The target is the flagellar protein FliS from Sphingomonas.

Target sequence: MYAARKTYQTLSVASRIEAAGPHELVAILYEELLRALDVTRAALLQGKPEALRQGRERASSILIALEASLDFERGGTLAPSLGRIYRSMQKELAAFGNEPRAERLEAVRKGVGDLLGAWVQIAVRQAA

Starting minibinder: NEELVEALLPFAAVALRWLRDNGGDIDEEEEEEELRRFRRELESGEVSPEGAVYAVASSASSR

Structure prediction before any mutation:
Amino acid sequence: MYAARKTYQTLSVASRIEAAGPHELVAILYEELLRALDVTRAALLQGKPEALRQGRERASSILIALEASLDFERGGTLAPSLGRIYRSMQKELAAFGNEPRAERLEAVRKGVGDLLGAWVQIAVRQAA
Amino acid sequence: NEELVEALLPFAAVALRWLRDNGGDIDEEEEEEELRRFRRELESGEVSPEGAVYAVASSASSR
Repeated sequence: MYAARKTYQTLSVASRIEAAGPHELVAILYEELLRALDVTRAALLQGKPEALRQGRERASSILIALEASLDFERGGTLAPSLGRIYRSMQKELAAFGNEPRAERLEAVRKGVGDLLGAWVQIAVRQAA
Repeated sequence: NEELVEALLPFAAVALRWLRDNGGDIDEEEEEEELRRFRRELESGEVSPEGAVYAVASSASSR
């Protein structure tokens, strides 16, 4: 039976990152960020403060990695713009840590979802 | 690559709109100015579309 096409979800994130080209790496990081935000939201709703902290820290770590991956020499104005966004999202997650409101998570989640959606369109162009 | 340019511009637009809407880091005029500047960089060849893609994730492919 077809187990091989579904195994990508059983691979560790680290293994997928090591195998990824630059475009796939960003897509993976955006996907993992969305997942971390969803875990954080679930922990908030369930009243689980340790899981809440861990989820927020995971989301923050992914944003730091995205920011660290930027090449300001090649990207024109795109790279600084993304740097400001990743930093602003990090600030919003820090504010969430001090005042945990679902709206703060939802704002970041919407931005990451929109970024991923637009980023995937770039992959379709390159694959063609 | 005109089609890659056409995909990169919406990505930049999403990014800048989020900054405008969520941090107050830029206003409407700054958003429009930054999009125009990026479009000019791509159209003039100052930034290659492939280079812009690599600029987003270059450290993962570095030595």

All structures and outcomes here come from comparing computed predictions, not from measurements.

## Round 1

E to D at position 3, R to N at 37 and A to D at 52 on the binder: predicted binding is down against the starting design, which remains the baseline. The shorter D3 and N37 largely lose their contacts with target R125 and T77, respectively, while D52 only grazes target R74. Lost reach may matter, but the whole pose also shifts.

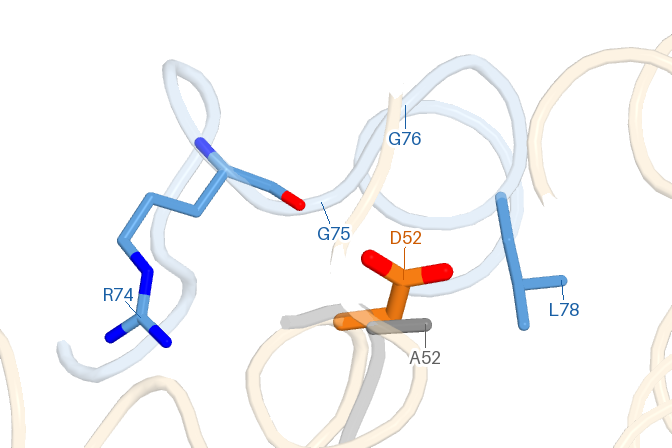
A to D at position 52, with the old side chain gray, the new one orange, and target R74, G75, G76 and L78 blue. Throughout, dashed lines are the polar contacts of just the one model drawn; the description keeps to bonds found in a majority of the models.

## Round 2

Carrying L to F at position 4 and E to D at 41, the modelled complex appears less stable than the baseline. Binder position 4 still meets target Q126. In the binder's second helix, E41 hydrogen-bonds to the side chain and backbone of target T77, and aspartate, one carbon shorter, apparently cannot reach.

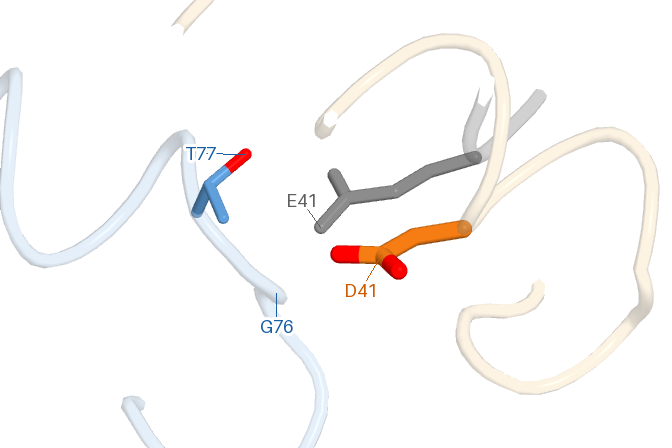
E to D at position 41, beside target G76 and T77.

## Round 3

The predicted outcome of F to R at position 38 and A to E at 55 is a large loss of target engagement. Binder F38 had rested against target L78, and A55 against target D71 and R74. Charges may fit poorly here, but the variant cannot be placed reliably enough to tell.

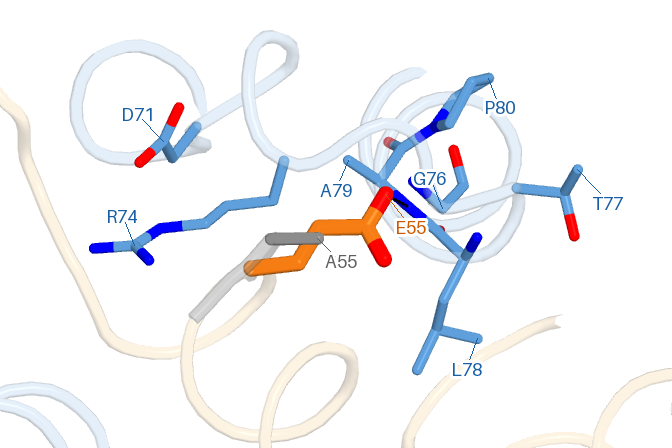
A to E at position 55, near target D71, R74 and L78.

## Round 4

A to L at position 7 and S to H at 58 on the binder: predicted binding is flat, so neither is kept. Leucine extends the contact with target I122 to Q121 and R125. Histidine retains the backbone pairing with target S69 but loses serine's additional hydrogen bond. The effects may cancel, or both may be small.

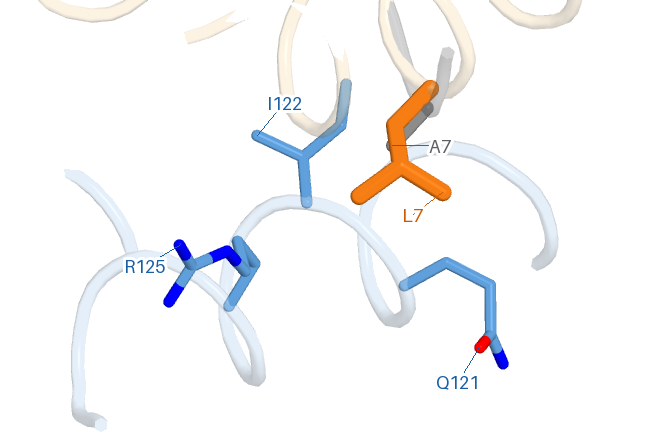
A to L at position 7, with target Q121, I122 and R125.

## Round 5

Carrying Y to E at position 54, the modelled complex appears more stable, and this becomes the baseline. In the binder's third helix, tyrosine lay against target P22, whereas glutamate only brushes target R74. Attraction to that arginine is plausible, but the contacts do not really explain the gain.

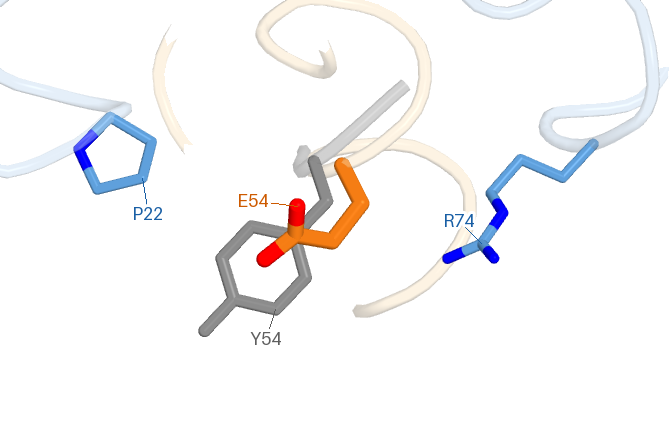
Y to E at position 54, with target P22 and R74.

## Round 6

The predicted outcome of L to E at position 19, G to D at 51 and A to F at 60 is improved engagement, and all three join the baseline. Binder E19 and D51 form salt bridges with target R84 and R74, respectively. Where alanine reached only target L25, the new ring also covers P22, V26, L29 and S69. Charge pairing and nonpolar burial could both contribute.

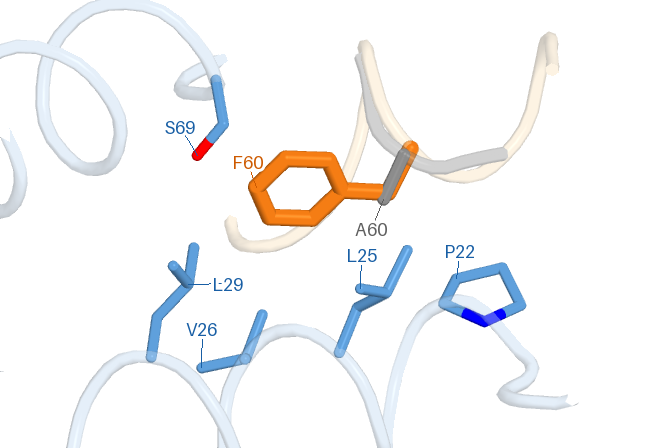
A to F at position 60, among target P22, L25, V26, L29 and S69.

## Round 7

A to K at position 52 and V to H at 53 on the binder: predicted binding is far below the baseline, with no dependable arrangement of the complex. Binder A52 had skimmed target G75 and L78, and V53 leaned on target W119. Larger, polar side chains probably suit these surroundings poorly.

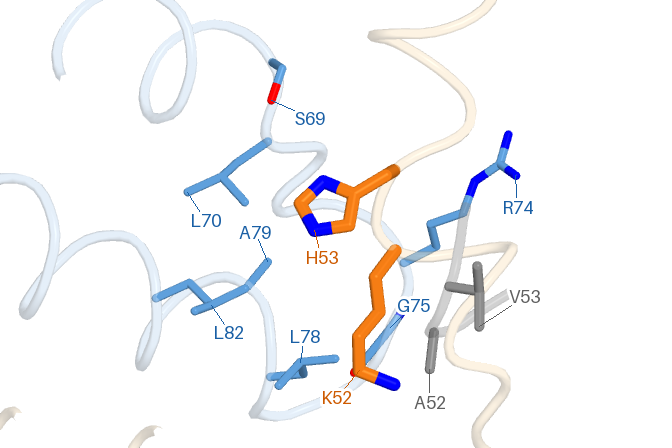
A to K at position 52 and V to H at 53, overlaid on the earlier design's pose near target R74, G75 and L78.

## Round 8

Carrying E to Q at position 41 and A to W at 57, the modelled complex appears about as stable as the baseline, which stands. Tryptophan spreads from target P22 across the L25, V26 and L29 patch, but binder F60 loses L29, suggesting that the rings compete. Binder Q41 keeps the hydrogen bond to target T77's backbone but not to its side chain.

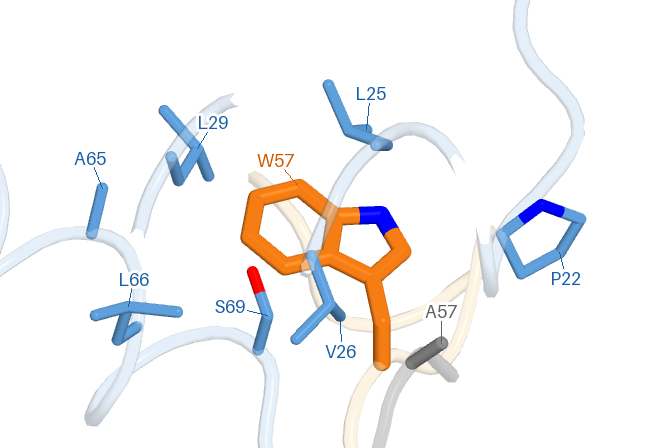
A to W at position 57, with target P22, L25, V26, L29 and L66.

## Round 9

The predicted outcome of V to I at position 56 is essentially unchanged engagement, so valine stays. Isoleucine preserves the backbone bond to target S69 and the contacts with L78, L82 and W119, and adds L70. This hydrophobic pocket seems to accept an extra carbon without rewarding it.

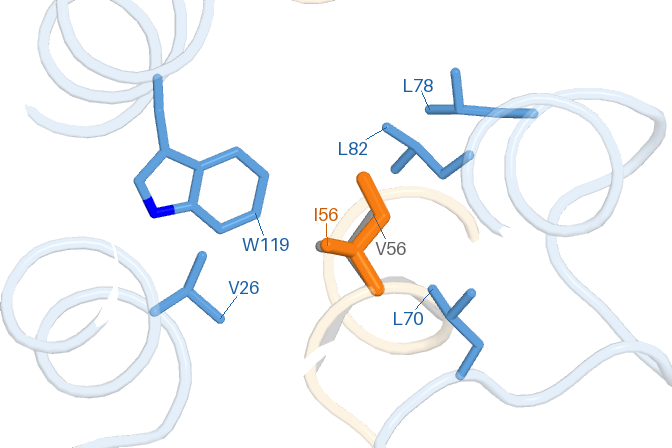
V to I at position 56, among target L70, L78, L82 and W119.

## Round 10

F to L at position 38 and S to A at 61 on the binder: predicted binding is up, and both enter the baseline. Leucine keeps the contact with target L78, alanine settles against target P22, which serine hardly reached, and binder L16 now meets target S81. A closer nonpolar fit at either site could explain it.

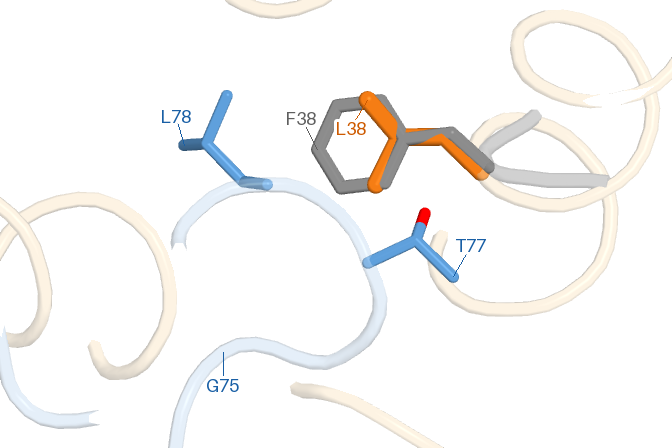
F to L at position 38, beside target G75, T77 and L78.

## Round 11

Carrying F to S at position 11, A to M at 15 and E to G at 54, the modelled complex appears far less stable than the baseline. Binder F11, in the first helix, had filled a hydrophobic groove including target L78, L82, L115 and W119. Emptying it is a likely cause, though methionine could crowd target I85 and glycine could loosen the third helix. No trustworthy pose emerges to separate these ideas.

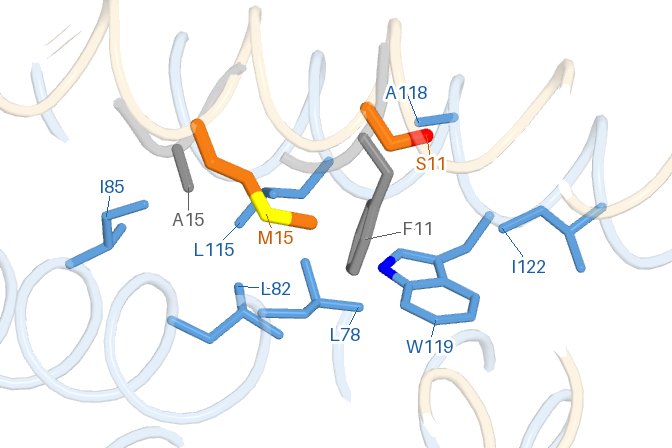
F to S at position 11 and A to M at 15, with target L82, I85, L115 and W119.

## Round 12

The predicted outcome of D to E at position 25 is no real difference in engagement, and the baseline stands. Aspartate in this binder loop had no consistent partner, while glutamate reaches target R84 and forms a salt bridge with K91. Water and loop flexibility may offset that attraction, and binder V53 also loses target W119.

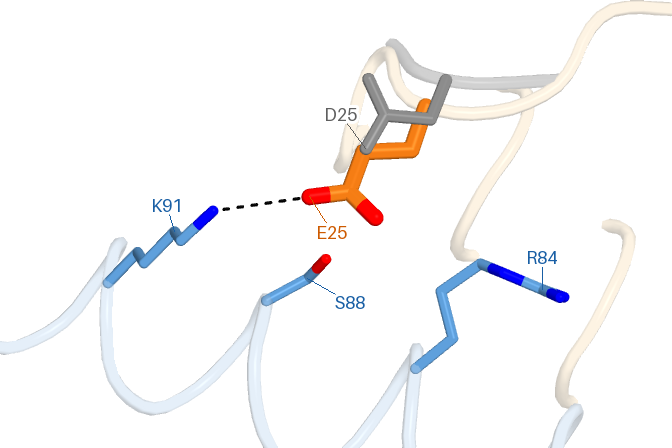
D to E at position 25, near target R84, S88 and K91.

## Round 13

L to N at position 38, V to A at 53 and F to L at 60 on the binder: predicted binding is sharply down from the baseline. Asparagine trades nonpolar contact with target L78 for hydrogen bonds, and alanine scarcely reaches target W119, I122 and Q126. Binder L60 keeps phenylalanine's partners. Reduced hydrophobic burial is a reasonable explanation for the set.

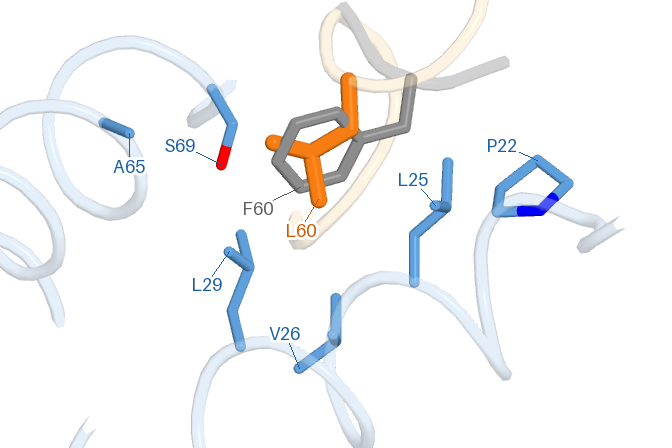
F to L at position 60, with target L25, V26, L29 and S69.

## Round 14

Carrying W to Q at position 18, G to N at 23 and A to Y at 61, the modelled complex appears much less stable than the baseline. Tryptophan spanned target I85, S88, M89, A107, V108 and G111, of which glutamine retains only I85 and G111. That shrinkage probably matters, although binder Y61 also loses target P22, and N23 finds no lasting partner.

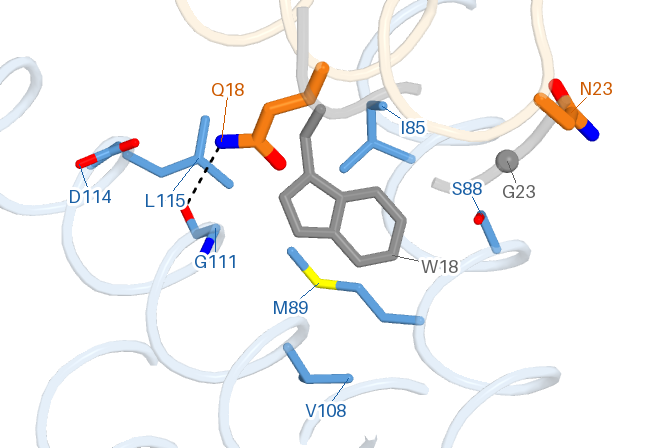
W to Q at position 18 and G to N at 23, with target I85, S88, M89, V108 and G111.

## Round 15

The predicted outcome of A to L at position 7, E to Q at 41 and A to E at 57 is engagement level with the baseline, so none is adopted. Leucine again reaches target Q121, glutamine again holds target T77's backbone, and binder E57 adds a hydrogen bond to target H23's backbone. As in rounds 4 and 8, the first two changes seem tolerated.

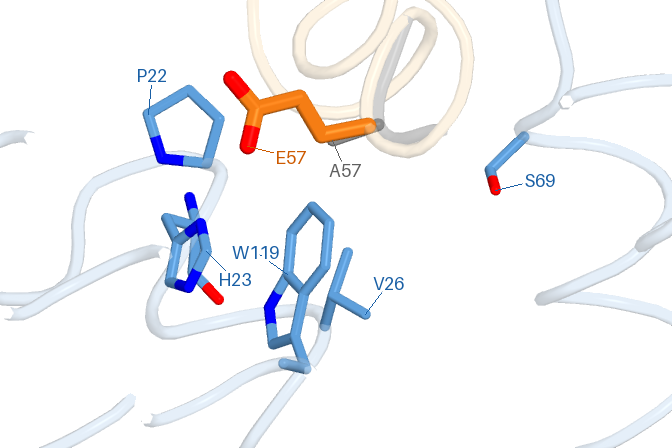
A to E at position 57, near target P22, H23 and V26.

## Round 16

E to A at position 3, E to L at 19 and L to F at 38 on the binder: predicted binding is down from the baseline. Alanine gains contact with target R125, but leucine cannot make the hydrogen bond that binder E19 now forms with target S88. Phenylalanine still meets target L78, while binder L16 loses target S81. Either reversion may contribute.

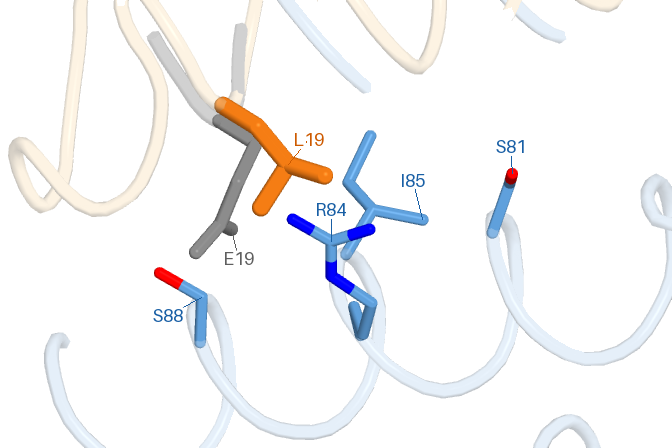
E to L at position 19, with target S81, R84, I85 and S88.

## Round 17

Carrying A to V at position 55 and A to R at 57, the modelled complex appears less stable than the baseline. Backbone bonds from binder 55 to target D71, and from 56 and 58 to target S69, disappear. Binder R57 pairs with S69 instead and sits near the like-charged target R74. A slipped backbone alignment and repulsion are both plausible costs.

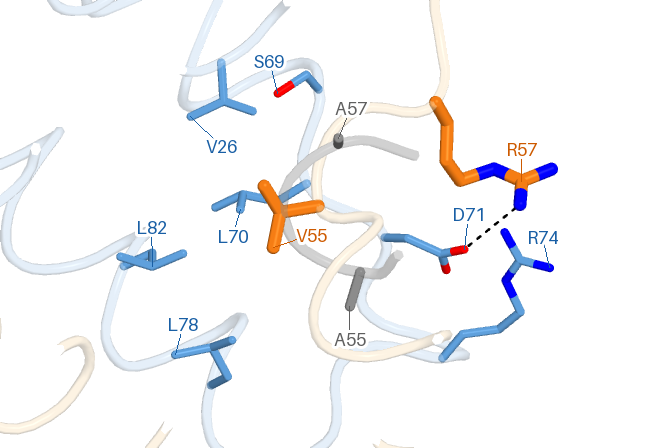
A to V at position 55 and A to R at 57, with target S69, D71, R74 and L82.

## Round 18

The predicted outcome of L to F at position 38, F to A at 60 and A to S at 61 is a loss of engagement against the baseline. All three restore starting residues. Target L78 stays covered, but the binder's end largely releases target P22, L25, V26 and L29, suggesting that this patch is worth burying.

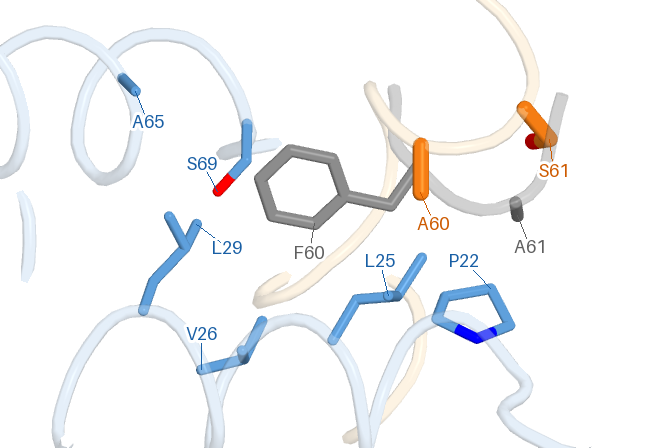
F to A at position 60 and A to S at 61, beside target P22, L25, V26 and L29.

## Round 19

E to D at position 19 and V to A at 47 on the binder: predicted binding is far down from the baseline. Aspartate keeps the hydrogen bond to target S88 and adds a salt bridge with R84, and the loop alanine still meets target G75. Binder E34 loses its bond to target S81, but the contacts hardly explain so large a drop.

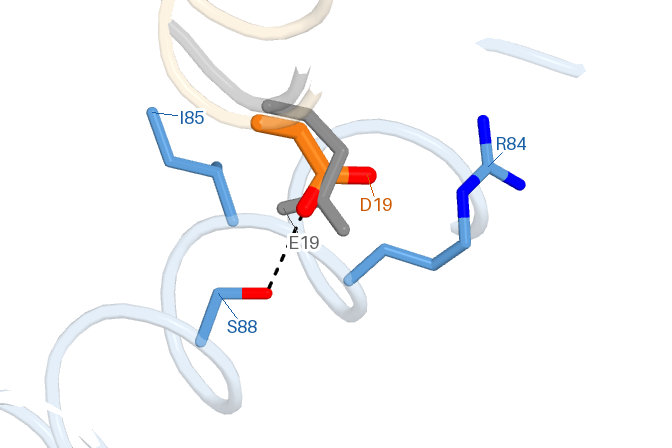
E to D at position 19, with target R84, I85 and S88.

## What FliS wants from a binder

The best design comes from round 10 and is predicted to bind far better than the start. It combines the changes from rounds 5, 6 and 10, giving binder E19, L38, D51, E54, F60 and A61.

Final sequence: NEELVEALLPFAAVALRWERDNGGDIDEEEEEEELRRLRRELESGEVSPEDAVEAVASSFASR

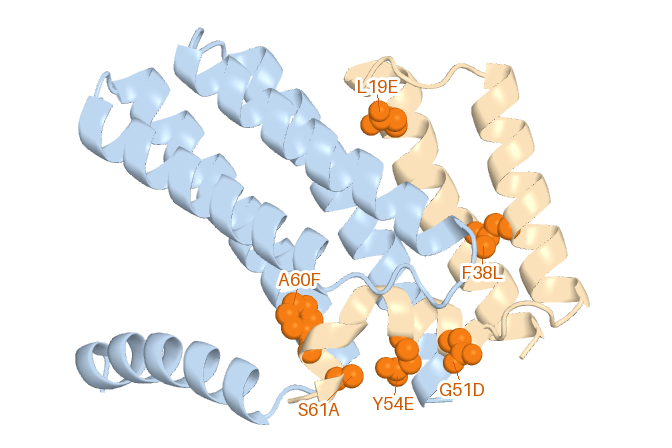
The final complex, with the target pale blue, the binder pale orange and side chains that differ from the start as orange spheres.

The predictions favor a hydrophobic center: aromatic binder F11 in the groove around target L82 and W119, W18 by target M89 and V108, and F60 over target L25, V26 and L29. Aliphatic binder L38, V53 and V56 and small A55 and A61 complete the fit. Most of this evidence comes from grouped changes, so individual credit is uncertain.

Around that center, they favor acidic residues at binder 19, near target R84 and S88, and at 51 and 54, near target R74. They also favor enough length at 41 to hydrogen-bond with target T77, and intact backbone pairing with target S69 and D71.

They argue against making the hydrophobic anchors small or polar, or putting bulkier residues at binder 52 and 55. Extra contacts alone, as at binder 7, 25, 56 and 57, bring no clear predicted gain.